Antibody changes against a STAS/SEC14 domain-containing protein from Chloroflexota

Target sequence: MNYKVGWLFDQQILALTHFTPAITPEEFQAIVTQTQAYLQSVRQPFHVLIDNRQIGDSNVVDLDMVMQAFPALNHAQLRWIVMILPEPIKHTAAQRVIQRQAEIQLIYVETLEQALAHLQQVDPTLDLNQQDQAFFRQP

Starting antibody Fv, numbered sequentially along each chain: VH: QVQLQQSGAELARPGASVKLSCKASGYTNTVYISQWLKQRPGQGLEWIGAILPVFGITKFTQKFKDKATLTADKSSTTAYMQLSSLASEDSAVYYCARSDLFSAELLYWGQGTTLTVSS VL: QAVVTQESALTTSPGETVTLTCRSSTGAVTTGHYVNWVQEKPDHLFTGLIGGTTKRIPGVPARFSGSLIGDKAALIITGAQTEDEAIYFCALRYNSRYVFGGGTKLTVL

Predicted complex (target, then binder):
């Protein structure tokens, strides 16, 4: 498996991480399907964490189309999207897509620690003891 | 080996519509972007827009957003471009090219479809 | 509204190294523009050469390379051959949209 989708915090933070520098179109279609399945039962506010530390910017070219295909953007309970990038770069295409979804907030960070710190600040209900500690380990 | 086969030449009158096609063969991946381009005689290439067929997502330059409509068949092997309200400036050779969602590489090109709009 | 500018014509000889350039009206060309180079031969035959600024498309001869030189993108043909006589277009991406240059007609004499 070259990626993982799942609950980092059960029904509170859905995480996507990549273990290879490239995403294939088949992998993206699978990510969409798995994300839809996770989101079907969500009835409370949740957040999305996208870990792109291994991807690099050269493999996310049509980000506006990627974001439009991403199922979480159409879920009424989504509050925050946190993207972890290896270098701080401008991803204005994702921001324009998300700006059309007026209730959703987006932040870019460089580390997982920064991502979790931000999410704890904006969502005090997060209990670190509920975190899947193995989520980011490569299978 | 991927090949893109475009539909044959079209002759149309002003005000008509035309639907151009681009069929991929030798390709099993349904998650691709079909890019569309225009070349008028003696001029360079102009990007019209793109479709991601598996999700029905399209994007256009501002110039073409009311001129062109992009669709695809359910198998995602054939992409279509409809041009409406034809005028003489729409006379051109139209190309499809293929890229994937995570690469900006214009990998495969169709042979072009010549559209002539005459009054 | 971005404009991409190329040399209108260049002449080279077989065996010579020739460099085609591609300039952006918005400033320096960077890897974030994902430069493509495309060859047009007679009868509207288009072939992709370079994508992602430097990546040679599979099947393209090794004499073709892409790079950034100063503020411009470059297509370098090392040891030009007579069959390389063609029109070469560069395309830059701005906000996930392609903008093509006017093309460079390369003559190999």
């Amino acid at each position: 498996m070259n990626y993982k989708v799942g609950w980092l915090f059960d029904q509170q933070i859905l995480a996507l991480t990549h273990f290879t520098p490239a995403i294939t179109p088949e992998e993206f279609q699978a990510i969409v399907t798995q994300t839809q399945a996770y989101l079907q039962s969500v009835r409370q506010p949740f957040h999305v964490l996208i870990d792109n530390r291994q991807i690099g910017d050269s493999n996310v070219v049509d980000l506006d189309m990627v974001m439009q295909a991403f199922p979480a953007l159409n879920h009424a309970q989504l509050r925050w999207i946190v993207m972890i990038l290896p270098e701080p770069i401008k991803h204005t295409a994702a921001q324009r897509v998300i700006q059309r979804q007026a209730e959703i907030q987006l932040i870019y960070v460089e580390t997982l620690e920064q991502a979790l710190a931000h999410l704890q600040q904006v969502d005090p209900t997060l209990d670190l003891n509920q975190q899947d500690q193995a989520f980011f380990r490569q299978p | 080996q991927v090949q893109l086969q475009q539909s044959g030449a079209e002759l149309a009158r002003p005000g008509a519509s035309v639907k151009l096609s681009c069929k991929a063969s030798g390709y099993t991946n349904t998650v691709y972007i079909s890019q569309w381009l225009k070349q008028r005689p003696g001029q360079g290439l102009e990007w019209i827009g793109a479709i991601l067929p598996v999700f029905g997502i399209t994007k256009f330059t501002q110039k073409f957003k009311d001129k062109a409509t992009l669709t695809a068949d359910k198998s995602s092997t054939t992409a279509y471009m409809q041009l409406s309200s034809l005028a003489s400036e729409d006379s051109a050779v139209y190309y499809c090219a293929r890229s994937d969602l995570f690469s900006a590489e214009l990998l495969y090109w169709g042979q072009g479809t010549t559209l002539t709009v005459s009054s | 509204q971005a404009v991409v500018t190329q040399e209108s014509a260049l002449t080279t000889s077989p065996g010579e190294t020739v460099t085609l350039t591609c300039r952006s009206s918005t400033g320096a060309v960077t890897t974030g523009h994902y430069v493509n180079w495309v060859q047009e031969k007679p009868d509207h035959l288009f072939t992709g050469l370079i994508g992602g600024t430097t990546k040679r498309i599979p099947g393209v001869p090794a004499r073709f390379s892409g790079s950034l030189i100063g503020d411009k993108a470059a297509l370098i043909i090392t040891g030009a051959q007579t069959e390389d006589e063609a029109i070469y277009f560069c395309a830059l991406r701005y906000n996930s949209r392609y903008v093509f240059g006017g093309g460079t007609k390369l003559t190999v004499l």

All structures and outcomes here are computed predictions, and none has been checked by experiment.

1. What do heavy-chain L52T and light-chain N95W do? Leu52 in CDR-H2 grazes the target's Met65, and Asn95 in CDR-L3 hydrogen-bonds to the target's Arg96. Prediction: The pair ranks worse than the starting design and has no reliable pose. Losing a polar contact or a hydrophobic side chain could be responsible.

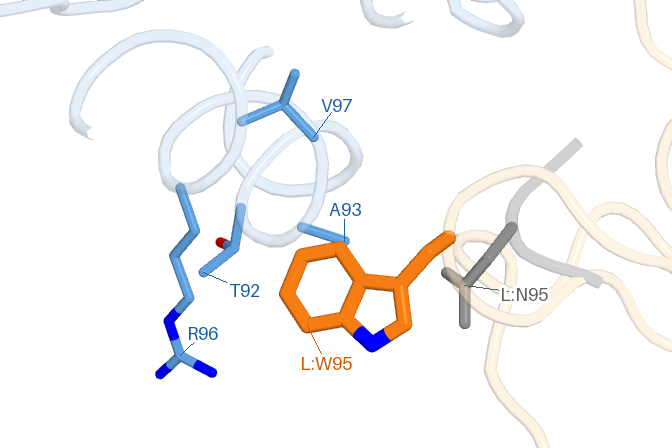
Light-chain N95W near target Arg96 and Val97, with the old side chain gray, the new one orange and target residues blue. Dashes in these pictures mark polar contacts in a single prediction; some don't hold up in repeat predictions, and the text doesn't count them.

2. How do heavy-chain V54R and F102V fare with light-chain R93Y? Val54 brushes target Gln29, and Phe102 in CDR-H3 rests on target Ile23, Phe28, Asn59 and Val66. Arg93 touches target Val61 and forms a salt bridge with Asp62. Prediction: Binding is expected to weaken, and the placement is uncertain. Giving up both a ring and a salt bridge may be costly.

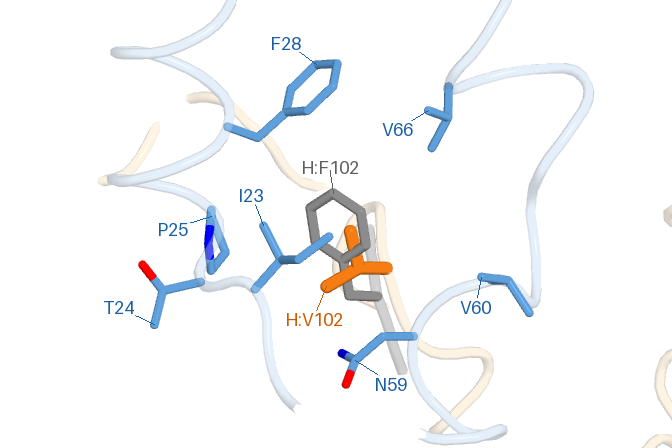
Heavy-chain F102V near target Ile23, Phe28 and Val66.

3. What about heavy-chain L52Y and S103D, at residues that only skim target Met65 and Val61, respectively? Prediction: This step is strongly damaging, leaving no dependable pose. A larger ring may crowd the interface, or the added negative charge may suit this acidic target loop poorly.

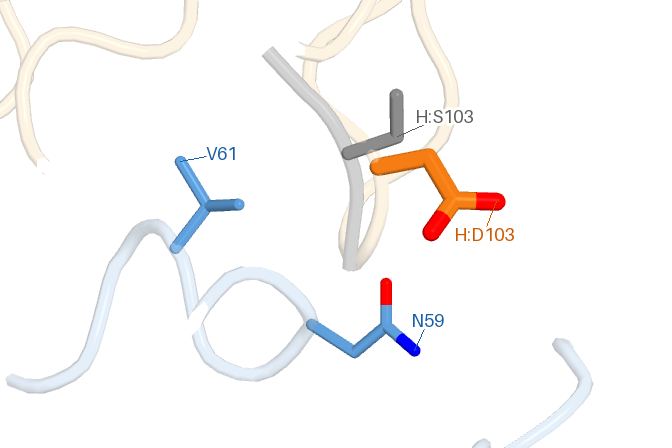
Heavy-chain S103D near target Asn59 and Val61.

4. What happens with heavy-chain A50I and L52I, where both original residues lightly touch target Met65? Prediction: The variant ranks worse and cannot be placed with confidence. Such faint contacts do not explain the result, so the starting design remains the current lead.

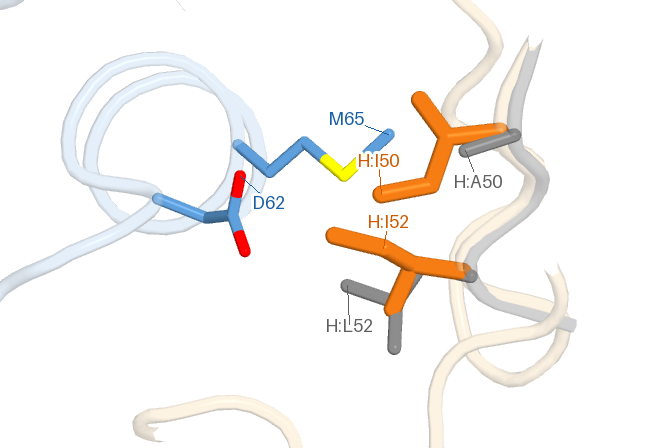
Heavy-chain A50I and L52I laid onto the earlier pose, near target Asp62 and Met65.

5. How do heavy-chain F55M, F102K and E105N act together? Phe55 lies against target Phe28, Val32 and Ala69, Phe102 against target Ile23, Phe28, Asn59 and Val66, and Glu105 has no lasting contact. Prediction: The trio ranks far better and becomes the current lead. Met55 keeps target Phe28 and Ala69, Lys102 reaches Ile55 and makes a backbone hydrogen bond to Ser58, and Asn105 has no steady partner. Heavy-chain Asn29, Val31 and Val54 gain packing on target residues 23 to 25, while two contacts with target Val61 disappear. Flexible methionine may let the loops settle, and removing glutamate may ease repulsion from the acidic site, but no single change can be credited.

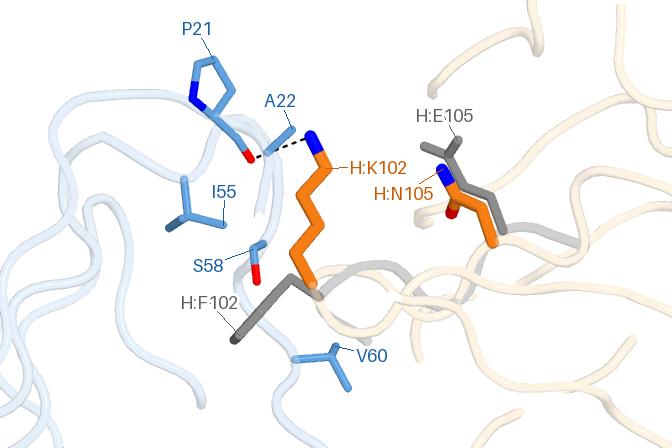
Heavy-chain F102K and E105N near target Ile55, Ser58 and Val60, with the old binder laid onto the new pose.

6. What follows from heavy-chain I51V and light-chain S96Y? Ile51 grazes target Met65, and Ser96 now only brushes target Asp62 and Leu63. Prediction: Modelled binding weakens sharply, and no trustworthy pose emerges. The light contacts offer little explanation, though tyrosine needs much more room than serine.

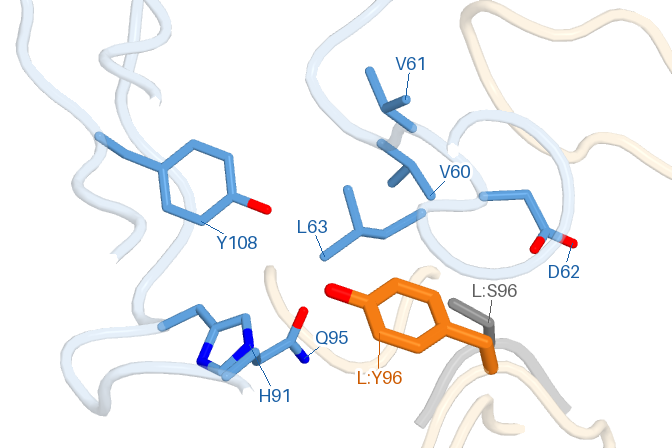
Light-chain S96Y laid onto the earlier pose, near target Val61, Asp62 and Leu63.

7. Where do heavy-chain V31I and I57Y with light-chain S96L lead? Val31 in CDR-H1 shares a backbone hydrogen bond with target Ile23 and nestles against Ile23, Pro25 and Phe28. Ile57 covers target Met65, Gln68 and Ala69, while Ser96 skims target Asp62 and Leu63. Prediction: The design ranks far worse, with its position unresolved. All three side chains grow, so crowding is plausible.

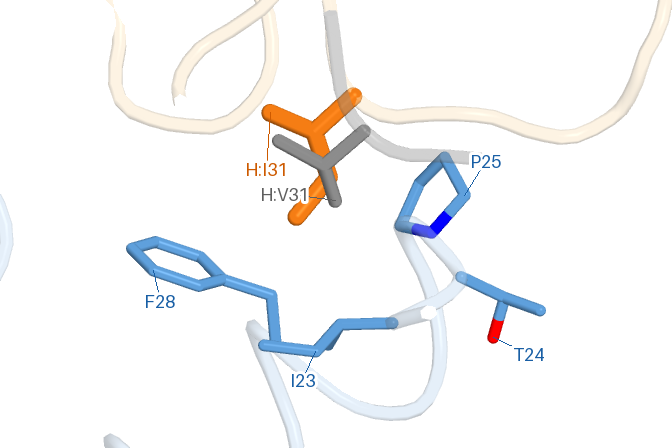
Heavy-chain V31I near target Ile23, Pro25 and Phe28.

8. What do heavy-chain T58S and K102F bring? Thr58 brushes target Met65 and Gln68, while Lys102 contacts target Ile55 and Ser58. Prediction: The pair is advantageous and becomes the current lead. Ser58 of the heavy chain only grazes target Met65. The restored Phe102 sits differently than at the start, among target Ile23, Asn52, Ile55, Val61 and Met83, with backbone-to-backbone hydrogen bonds to Asn59 and Val60. Heavy-chain Ile33 and Ala104 also gain contacts. This mostly hydrophobic pocket probably suits a ring better than lysine, although T58S may contribute.

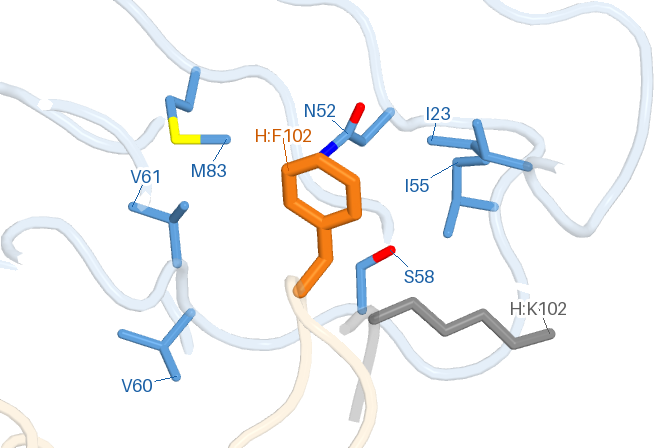
Heavy-chain K102F near target Ile23, Asn52, Ile55, Val61 and Met83.

9. How do heavy-chain M55Y and K59Y compare? Met55 rests on target Phe28 and Ala69, and Lys59 forms salt bridges with target Asp62 and Asp64 while touching Met65. Prediction: Binding is predicted to weaken greatly, without a credible pose. Tyrosine cannot replace lysine's charge pairing, and a rigid ring at 55 may fit less easily than methionine.

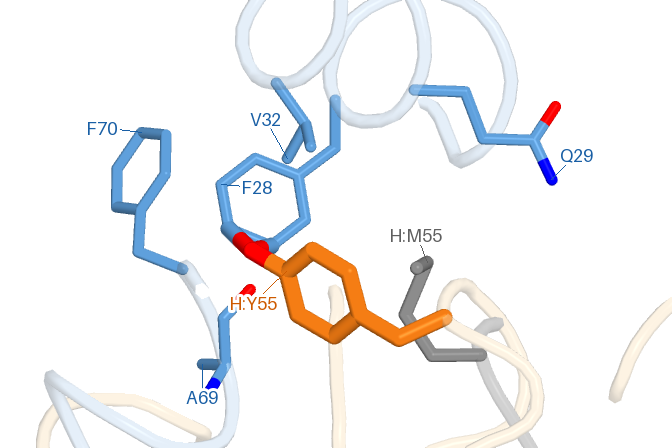
Heavy-chain M55Y near target Phe28, Val32 and Ala69.

10. What comes of heavy-chain I51K with light-chain R93Y and S96N? Ile51 skims target Met65, and Ser96 skims target residues 61 to 64. Arg93 lies on target Val60 and hydrogen-bonds to the Val61 backbone. Prediction: The combination is severely damaging, and the antibody docks differently. Tyr93 meets target Met67, Asn96 rests on Asp64, and Lys51 brushes Leu63. Losing arginine's hold on the target loop may permit the move.

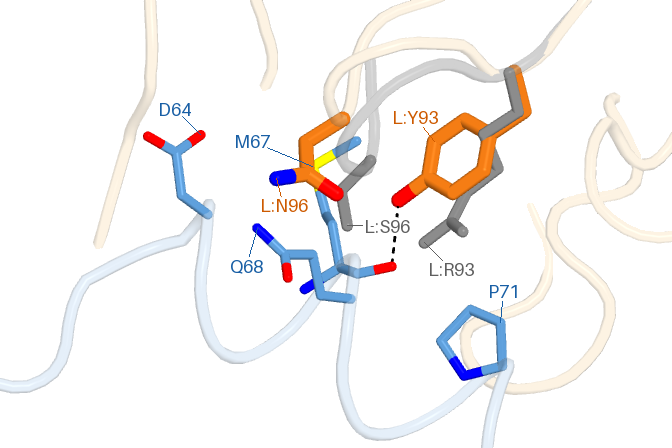
Light-chain R93Y and S96N near target Asp64 and Met67, with the old binder laid onto the new pose.

11. What is the effect of heavy-chain V54I and light-chain T54L? Val54 sits against target Pro25, Phe28 and Gln29, with a backbone hydrogen bond to Gln29, while Thr54 has no steady contact. Prediction: The pair ranks worse. Ile54 keeps the packing but loses the hydrogen bond, and Leu54 finds no partner. Contacts with target Ala22, Ile23 and Val61 also drop away, suggesting that the extra methyl group nudges neighbouring loops.

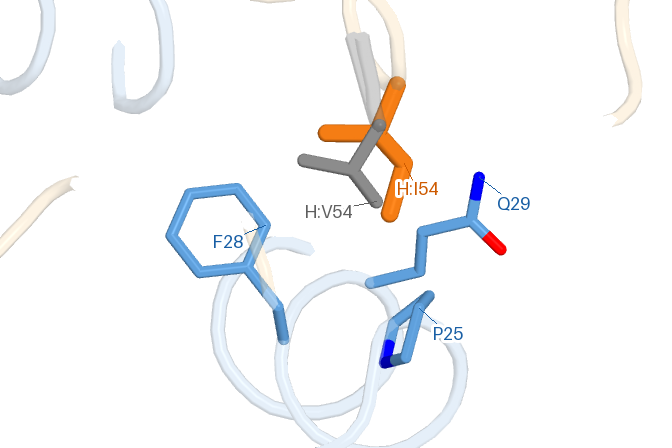
Heavy-chain V54I near target Pro25, Phe28 and Gln29.

12. What do heavy-chain F102T and light-chain Y34R produce? Phe102 fills the target pocket between Ile23 and Met83, and Tyr34 in CDR-L1 leans on target Asn59 and Val60. Prediction: The variant falls far below the current lead. Thr102 retains only target Ile23 and Ile55, without the backbone bonds, and Arg34 merely grazes Asp57. Removing both rings probably loosens the grip on this loop.

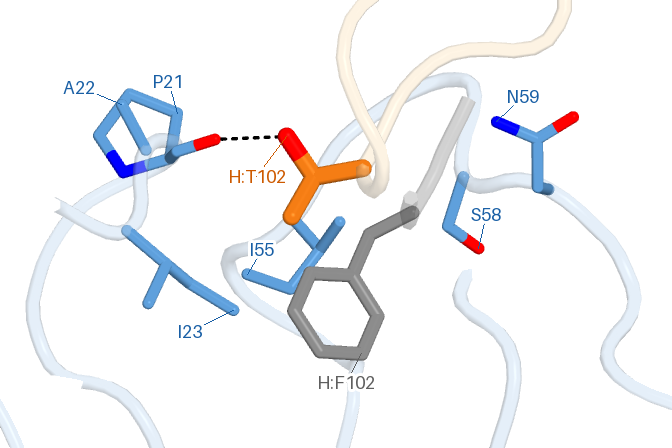
Heavy-chain F102T near target Ile23, Ile55 and Asn59, with the old binder laid onto the new pose.

13. How do heavy-chain V31P, I51D and L101F fare? Val31 holds target Ile23 and Phe28, and Ile51 brushes target Met65. Leu101 packs against target Phe28 and Val66, sharing a backbone hydrogen bond with Asp62. Prediction: These changes are highly damaging and leave the pose in doubt. Proline could disrupt the backbone pairing with Ile23, aspartate could unsettle CDR-H2, or phenylalanine could be too bulky.

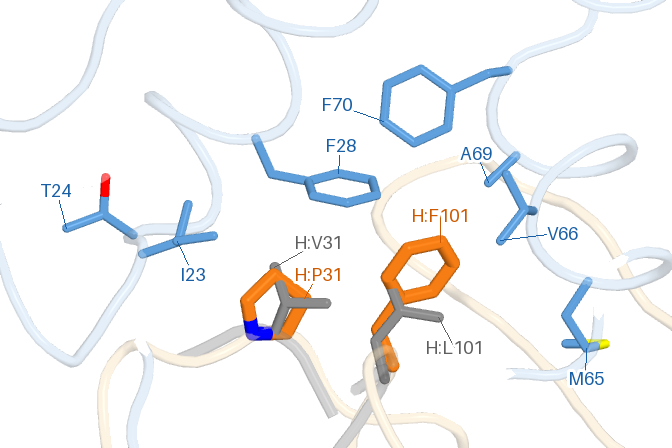
Heavy-chain L101F and V31P near target Ile23, Phe28 and Val66.

14. What happens with heavy-chain V31Y and M55D? Both original residues touch target Phe28, with Val31 also bonding to the Ile23 backbone and Met55 reaching Ala69. Prediction: Computed binding weakens markedly as the pose shifts. Tyr31 spreads over target Pro25, Phe28, Gln29 and Ala69 but loses Ile23, while Asp55 only skims Gln68 and Ala69. The ring may displace heavy-chain Val54, which loses packing, and aspartate likely suits this hydrophobic patch poorly.

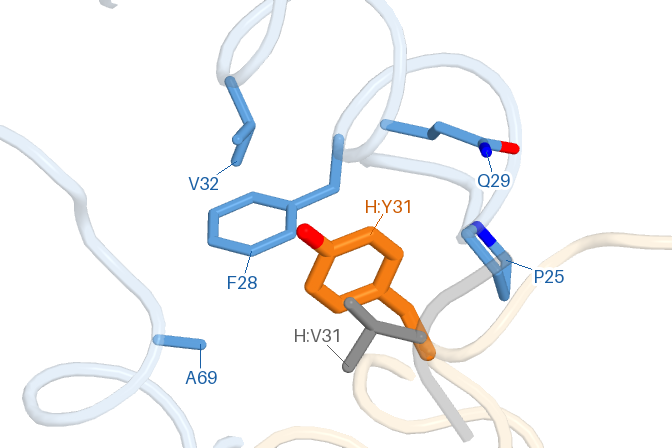
Heavy-chain V31Y near target Pro25, Phe28 and Ala69, with the old binder laid onto the new pose.

15. What about light-chain R93Y and S96T? Arg93 holds target Val60 and the Val61 backbone, and Ser96 lightly touches target residues 61 to 64. Prediction: The pair ranks far worse and adopts another pose. Tyr93 again meets target Met67, while Thr96 hydrogen-bonds to Asp64 and touches Met67 and Gln68. The resemblance to step 10 points toward R93Y, though position 96 changes both times.

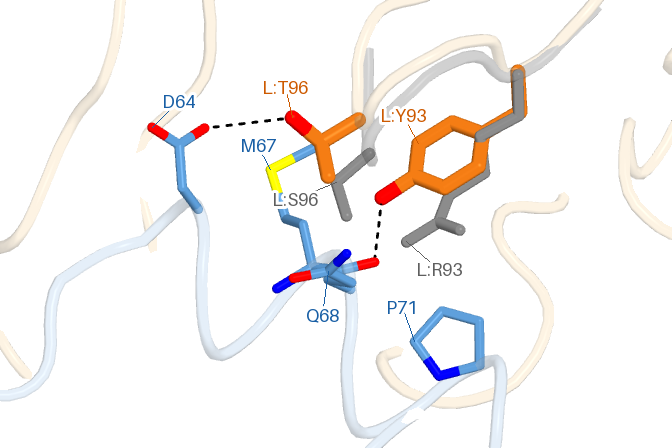
Light-chain R93Y and S96T near target Asp64, Met67 and Gln68, with the old binder laid onto the new pose.

The best design comes from step 8 and carries heavy-chain F55M, T58S and E105N. It ranks far better than the start, and its predicted interface is confident.

Final sequence: VH: QVQLQQSGAELARPGASVKLSCKASGYTNTVYISQWLKQRPGQGLEWIGAILPVMGISKFTQKFKDKATLTADKSSTTAYMQLSSLASEDSAVYYCARSDLFSANLLYWGQGTTLTVSS VL: QAVVTQESALTTSPGETVTLTCRSSTGAVTTGHYVNWVQEKPDHLFTGLIGGTTKRIPGVPARFSGSLIGDKAALIITGAQTEDEAIYFCALRYNSRYVFGGGTKLTVL

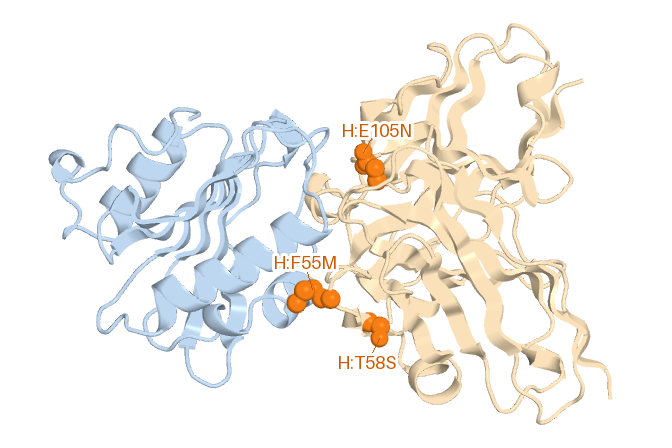
The final complex, with the target pale blue, the binder pale orange and side chains that differ from the start as orange spheres.

What does this target want from a binder? The predictions favor modest hydrophobic side chains around its helical Phe28, Met65 and Ala69, supplied by heavy-chain Val31, Leu52, Val54, Met55, Ile57 and Leu101. They also favor an aromatic heavy-chain Phe102 in the pocket lined by target Ile23, Ile55 and Met83.

The target's Asn59 to Asp62 loop offers hydrogen bonds to CDR-H3, including neutral Asn105, and is also held by light-chain Tyr34 and Arg93. Lysines meet the target's acids: heavy-chain Lys59 pairs with Asp62 and Asp64, and light-chain Lys55 with Asp57 and Glu87.

Since every step combines changes, the cautions for individual positions are inferences. The predictions favor avoiding extra bulk around target Phe28, new acidic residues at the interface, larger residues at light-chain 96, and the loss of heavy-chain Lys59 or light-chain Arg93.